# Edits to a nanobody designed against a pyocin immunity protein

Target, the pyocin immunity protein from the Pseudomonas putida group: MNITQLKTYLDNLGRPLDELVAESIFPSGPILEPFPESLSIFIEPVPGLTASFWAETRAFESISVLLVEGFSEAPVYAHALPEPYSVCKSRESALKIFGEPMLSKGPFKMPIVLQELGGWDKFALTSMGYPELAIVVDYDVQLNVTGFAFTVKETGYERDRAEAQSLIAASEPHRS

Starting nanobody, with residues numbered sequentially along the chain: EVQLVESGGGLVQAGGSLRLSCVASGITISPENVAWYRQPPGNERDWVATILENRVYFADSVKGRFTVSRDNAKNTLYLQMNSLEPEDTATYYCWDFYLDIWGQGTLVTVSS

Modelled complex:
């Protein structure tokens, strides 16, 4: 994917699926659900590239790129990415390129996950000219980059989880 | 209080079926961040299934026998277990790995 194609996706995050198909930004191909009544729905424009939409609003919330074959049978994205994403190969590189993450989940915080999840960082894309967007960088256990997700700043799932985390913090007896 | 609660476990004969439920209070269950694990008696927790984006992945030992579904009206995620074998005997857990929240577990016993 060249920089112009990436820009097209980033400029259209937040827009309804039906408008994006009508404008030929996404193909009219099959809409994917992992199971019945899933809260997110998906399009795979090409193997290894997955667009996610919030099912209730049909809003385009994320475009994900899988770079490394994992434990799953999911296809890997076979094409080059533009700079700086093409040279972002490790967590060390991601920190240099994007700065301090807004949110992180480390691999040492998941000791019972036998699937070798390496965690992730979420960065603001402000330095890339997209102050209303974020990027999630996924890692293996060696902190090599396995994929990217370009997102709206807060997806439907993230809104629900932020509410849950606030409820957990308010309900925890850390003061008593 | 935000909690995950599994239910639907019990005693079943080999070849039978059970449907486990995972219900969250105070949040919408995310299919992108849920895994099912099981802990056989006296053993470590084993991976069963993971939901990642548009795909569901299963351990080889359960592939083709187990499926996942959701009921939005009940905010409930299901694990459908068919063709059960004695080796499937375990306590089953749902886990939201984004929030790092585990349920209390539900016991499944498969008799010969």
């Amino acid at each position: 994917m060249n920089i112009t194609q990436l820009k097209t996706y980033l400029d259209n995050l937040g827009r309804p699926l039906d408008e994006l198909v009508a404008e030929s930004i996404f193909p009219s191909g099959p809409i994917l659900e992992p199971f019945p009544e899933s809260l997110s729905i998906f399009i795979e424009p090409v193997p290894g590239l997955t667009a996610s939409f919030w099912a209730e609003t049909r809003a385009f919330e994320s475009i994900s790129v899988l770079l490394v074959e994992g434990f799953s049978e999911a296809p890997v994205y076979a094409h080059a990415l533009p700079e700086p994403y093409s040279v972002c190969k490790s967590r060390e590189s991601a920190l240099k390129i994007f700065g301090e993450p807004m949110l992180s989940k480390g691999p040492f915080k998941m000791p019972i996950v036998l699937q070798e999840l390496g965690g992730w960082d979420k960065f603001a894309l402000t330095s890339m000219g997209y102050p209303e967007l974020a990027i999630v960088v996924d890692y293996d256990v060696q902190l090599n980059v396995t994929g990217f997700a370009f997102t709206v700043k807060e997806t439907g799932y993230e809104r629900d989880r932020a509410e849950a985390q606030s409820l957990i913090a308010a309900s925890e007896p850390h003061r008593s | 209080e935000v909690q995950l609660v599994e239910s639907g476990g019990g005693l079943v004969q080999a070849g039978g079926s059970l449907r486990l439920s995972c219900v969250a209070s105070g949040i919408t269950i995310s299919p992108e961040n849920v895994a099912w694990y099981r802990q056989p008696p006296g053993n470590e927790r084993d991976w069963v299934a993971t939901i990642l984006e548009n795909r569901v992945y299963f351990a080889d030992s359960v592939k083709g026998r187990f499926t996942v579904s959701r009921d939005n009206a009940k905010n409930t995620l299901y694990l459908q277990m068919n063709s059960l074998e004695p080796e499937d005997t375990a306590t089953y857990y749902c886990w939201d790995f984004y929030l790092d929240i585990w349920g209390q577990g539900t016991l499944v016993t498969v008799s010969s």

All structures and binding effects described here are model predictions, and experiments might show something different.

## I to F at position 27 and D to G at position 100

In the starting binder, I27 of CDR1 lay against the target's A164, while D100 of CDR3 had no lasting contact. Changing them to F and G was predicted to diminish binding, and the starting design remained the current lead. The candidate could not be placed reliably on the target, so the cause could not be traced to either edit.

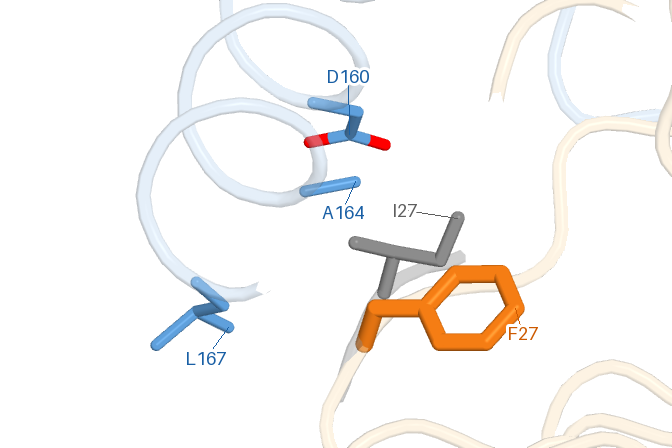
Position 27, I to F, near target D160, A164 and L167, with the old side chain in gray, the new one in orange and target residues in blue. Here and below, any dashes link polar atoms that lie close in one sampled model; the description keeps to bonds found in a majority of the models.

## S to K at position 30

S30 of CDR1 rested against target Y157. Replacing it with K was predicted to be neutral and was not retained. The lysine formed a salt bridge with D160 instead, a gain perhaps offset by the cost of desolvating the charges and ordering a flexible side chain.

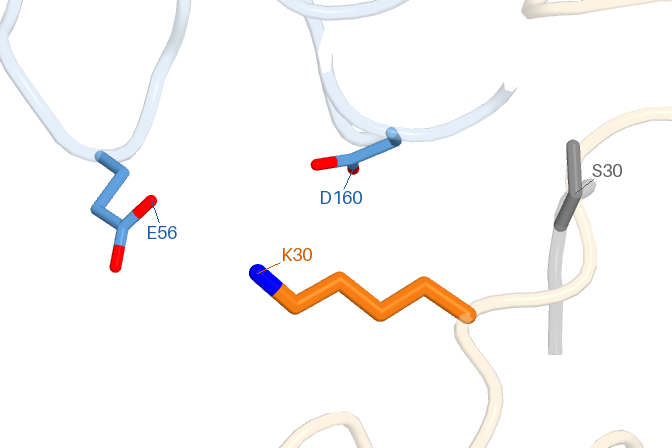
Position 30, S to K, with target E56 and D160 and the old binder superimposed on the new pose.

## N to G at position 33 and D to G at position 96

N33 of CDR1 contacted target R161, which D96 of CDR3 only grazed. With glycine at both positions, predicted affinity fell, and the pair was dropped. No dependable pose emerged. The glycines may have loosened the loops as well as removing side chains near R161.

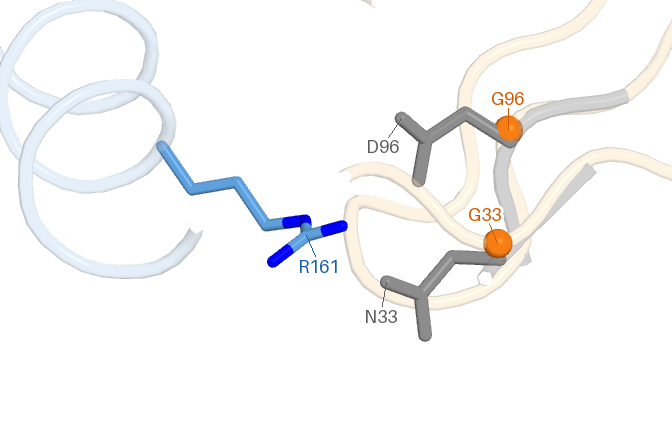
Positions 33, N to G, and 96, D to G, near target R161, with the candidate superimposed on the earlier pose.

## T to Y at position 28 and N to F at position 54

T28 of CDR1 touched target L39 and D160, and N54 of CDR2 lay against F42 while hydrogen bonding to E44. Introducing Y28 and F54 was predicted to boost binding, and this candidate became the current lead.

Y28 kept only the L39 contact. F54 gave up the hydrogen bond but spread across L32, E33, F42, E44 and T50. Burying a ring on this partly hydrophobic surface plausibly outweighed the lost polar interaction, although neither edit was tested alone.

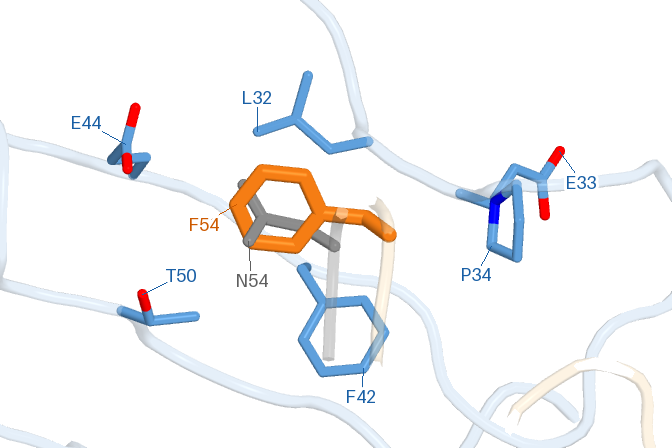
Position 54, N to F, among target L32, E33, P34, F42, E44 and T50.

## Y to K at position 98

In the current lead, Y98 of CDR3 sat against target Y157 and R161. With lysine in its place, predicted affinity rose sharply, and the edit was carried forward.

The binder shifted its pose. K98 formed a salt bridge with target D138 and a backbone hydrogen bond to W120, while binder E53 gained contacts with T50 and S64. This single edit probably worked by pairing a long, positive side chain with the aspartate, with the repositioning possibly adding to the gain.

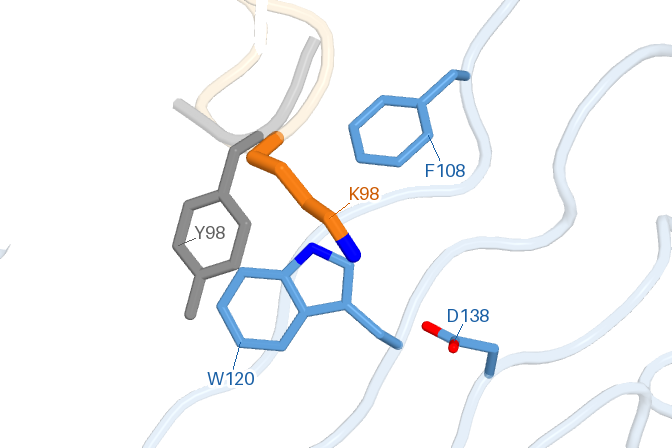
Position 98, Y to K, with target F108, W120 and D138 and the old binder superimposed on the new pose.

## G to I at position 26 and F to Y at position 54

G26 of CDR1 only brushed target I168, whereas F54 covered the patch around L32 and F42. The candidate carrying I26 and Y54 was expected to be a weaker binder and was set aside.

I26 reached I168, and Y54 kept the ring's contacts while adding a hydrogen bond to E44, so the contacts did not explain the decline. Partly burying a hydroxyl or losing glycine's backbone freedom could have been costly.

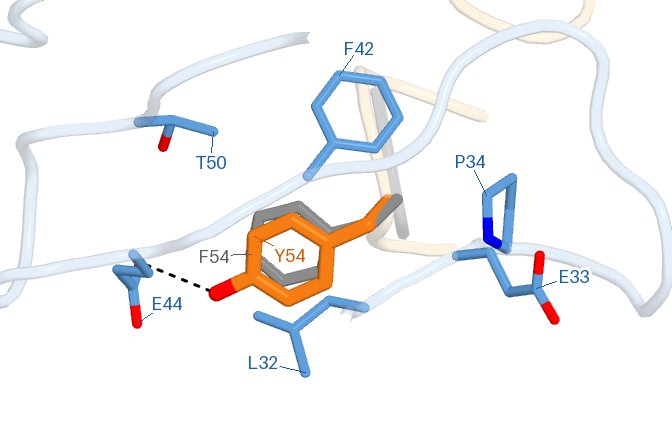
Position 54, F to Y, beside target L32, E33, P34, F42, E44 and T50.

## E to F at position 53 and V to I at position 56

Within CDR2, E53 lay on target F42 and T50 and hydrogen bonded to S64, while V56 touched P34. Predicted binding was stronger with F53 and I56, and both entered the current lead.

F53 rested on F42, T50 and S64, and I56 met F35 in place of P34. An aromatic ring probably suited this uncharged strand surface better than a carboxylate, though the two edits' shares were not separated.

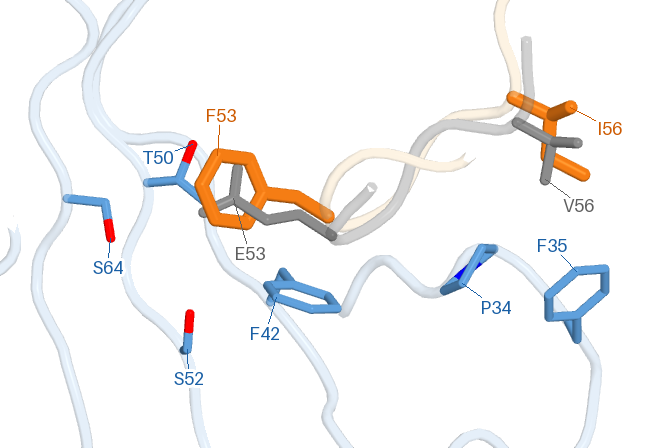
Positions 53, E to F, and 56, V to I, with target P34, F35, F42, T50, S52 and S64.

## F to E at position 54 and F to I at position 58

Binder F54 spanned target L32, E33, F42, E44 and T50, while F58, also in CDR2, skimmed E73. Changing them to E and I, respectively, was predicted to be strongly deleterious, and the current lead stood.

E54 kept only L32 and F42 as packing partners and brought its negative charge close to E44. I58 remained marginal, and binder Y37 and R45 lost interactions with the target's I112 loop. Repulsion and reduced coverage at position 54 were the likeliest causes.

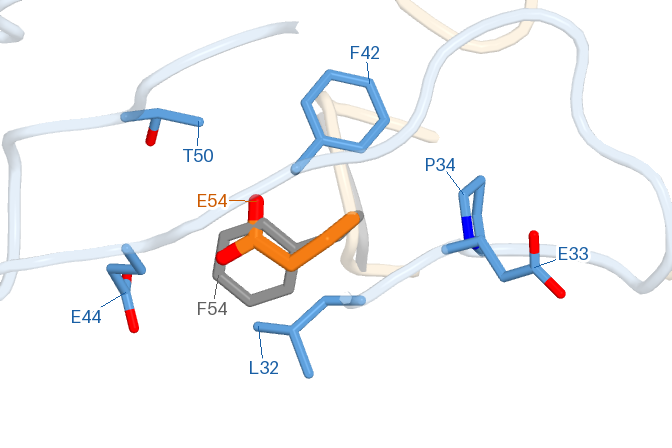
Position 54, F to E, near target L32, E33, P34, F42, E44 and T50.

## E to N at position 32 and K to W at position 98

E32 of CDR1 made only glancing contact with target S38, L39 and S40, while K98 engaged W120 and paired with D138. Predicted affinity fell steeply with N32 and W98, and neither was kept.

N32 touched F42. W98 preserved the backbone hydrogen bond to W120 and lay against W120 and V136, but the salt bridge was gone. Together with the earlier tyrosine result, this suggested that aromatic bulk could not substitute for positive charge here, although N32 may have contributed.

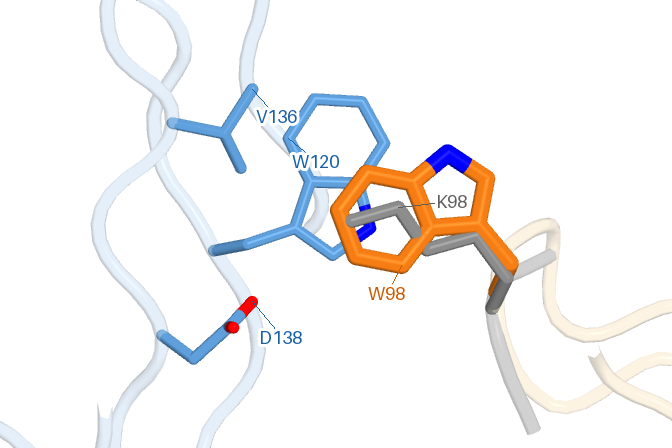
Position 98, K to W, with target W120, V136 and D138.

## I to Y at position 27 and T to N at position 50

Binder I27 now rested on target R161, and T50 of CDR2 contacted F71 and S72. Substituting Y27 and N50 left predicted binding essentially unchanged, so the current lead was retained. Y27 still met R161, while N50 kept F71 but lost S72. Small gains and losses elsewhere may have balanced out.

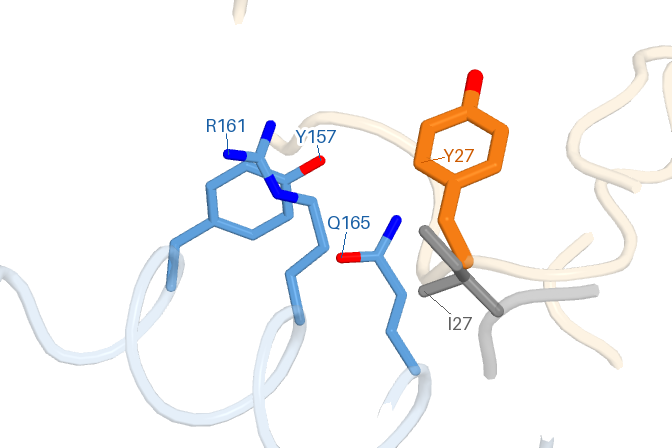
Position 27, I to Y, near target Y157, R161 and Q165.

## Y to D at position 28 and D to E at position 100

Y28 no longer had a consistent target partner, whereas D100 touched target F108 and hydrogen bonded to the backbone of K109 and M110. The combination of D28 and E100 was predicted to diminish binding and was not adopted.

D28 contacted L39 and made a backbone hydrogen bond to Y157. E100 touched K105, F108 and W120, hydrogen bonding to the last, but lost the bonds to K109 and M110. Binder R45 also released I112. The shorter aspartate may have fitted this loop's backbone better, though the edit was not isolated.

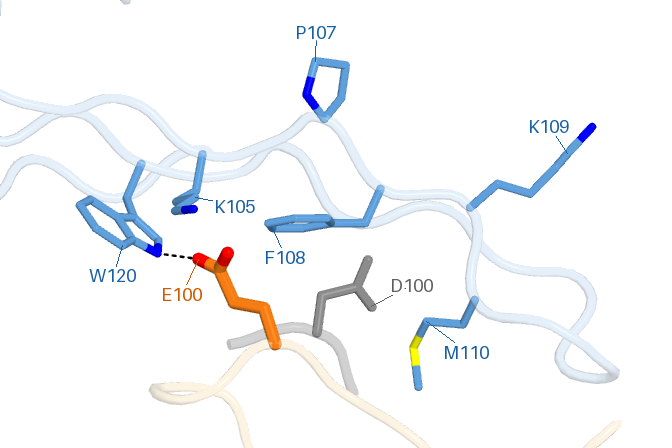
Position 100, D to E, among target K105, P107, F108, K109, M110 and W120.

## F to M at position 53 and D to W at position 100

Binder F53 covered target F42, T50 and S64, and D100 held the backbone of K109 and M110. Introducing M53 and W100 was predicted to be roughly neutral, and the current lead did not change.

M53 retained F42 and T50. W100 lost the hydrogen bonds but lay broadly across K105, G106, F108 and L117 through W120. That added burial may have compensated for the missing bonds, or masked a cost at position 53.

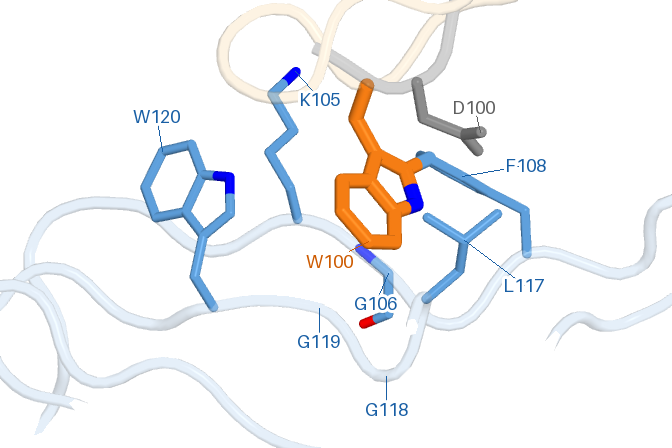
Position 100, D to W, with target K105, G106, F108, L117, G118, G119 and W120.

## I to Y at position 51 and W to Y at position 95

I51 of CDR2 touched target F35, and W95 of CDR3 nestled among F71, F108, M110, V113 and L117. With tyrosine at both positions, the candidate was expected to be a much weaker binder and was discarded.

Its pose was too uncertain to assign contacts. A smaller, more polar ring at 95 may have filled the hydrophobic site poorly, or Y51 may have crowded CDR2.

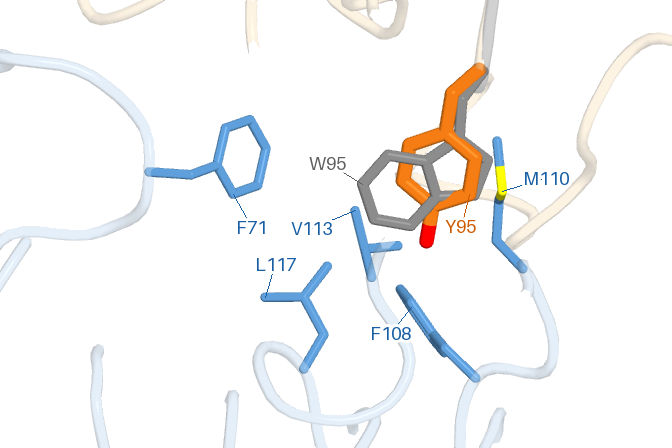
Position 95, W to Y, with target F71, F108, M110, V113 and L117 and the candidate superimposed on the earlier pose.

## F to I at position 53

The ring of binder F53 extended over target F42, T50 and S64. Isoleucine in its place was predicted to diminish binding greatly, so phenylalanine stayed.

I53 reached only F42, and binder R45 lost its hold on I112. Because this edit was made alone, it indicated that hydrophobicity was not enough: the shorter, β-branched side chain apparently lacked the reach of phenylalanine or methionine.

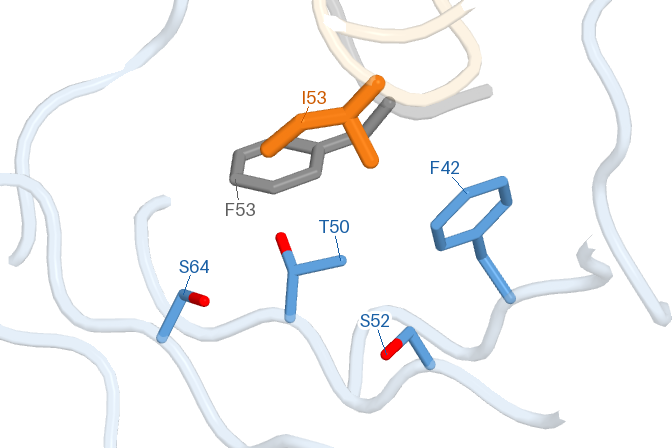
Position 53, F to I, near target F42, T50, S52 and S64.

## I to L at position 51 and F to T at position 53

Binder I51 lay against target F35, and F53 against F42, T50 and S64. Predicted binding was far weaker with L51 and T53, and the current lead was kept.

L51 preserved the F35 contact, while T53, like isoleucine before it, touched only F42. A new salt bridge between binder D100 and target K105 did not make up the difference. Short reach at position 53 was again the probable cause, though an effect of L51 could not be excluded.

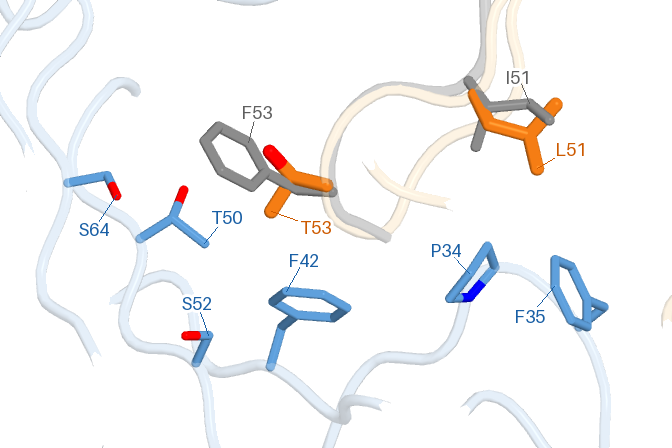
Positions 53, F to T, and 51, I to L, with target P34, F35, F42, T50, S52 and S64.

## Final design and what the predictions favored

The best design overall carried T to Y at position 28, E to F at position 53, N to F at position 54, V to I at position 56 and Y to K at position 98. Its predicted binding was far stronger than that of the starting nanobody, with moderate confidence in the modelled interface.

Final sequence: EVQLVESGGGLVQAGGSLRLSCVASGIYISPENVAWYRQPPGNERDWVATILFFRIYFADSVKGRFTVSRDNAKNTLYLQMNSLEPEDTATYYCWDFKLDIWGQGTLVTVSS

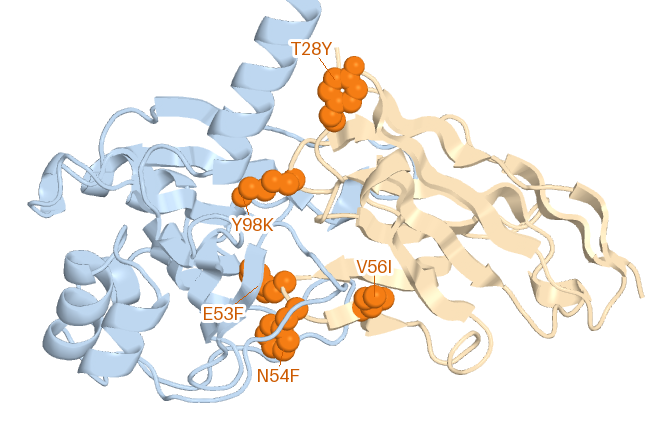
The whole final complex, with the target in pale blue, the binder in pale orange and side chains that differ from the start as orange spheres.

The predictions favored lysine at binder position 98, paired with target D138, and phenylalanines at 53 and 54 covering the surface around target F42 and T50. These preferences were clearest at 98 and 53, where single edits were tested. Methionine at 53 appeared tolerable, but only alongside another edit.

The modelled interface also relied on aliphatic binder residues at 51 and 56 against target F35, and on W95 in the hydrophobic site lined by F71, F108 and M110. Binder Y37 and R45 held the I112 loop, and D100 bonded to its backbone, although a broadly packed tryptophan at 100 was a possible alternative. Positions 27, 28 and 30 showed no clear preference.

The predictions argued against short, β-branched residues at 53 and, from paired edits, against negative charge at 54 beside target E44, aromatic replacement of K98, tyrosines together at 51 and 95, and glycines together at 33 and 96. An added hydrogen bond or salt bridge did not by itself ensure stronger predicted binding.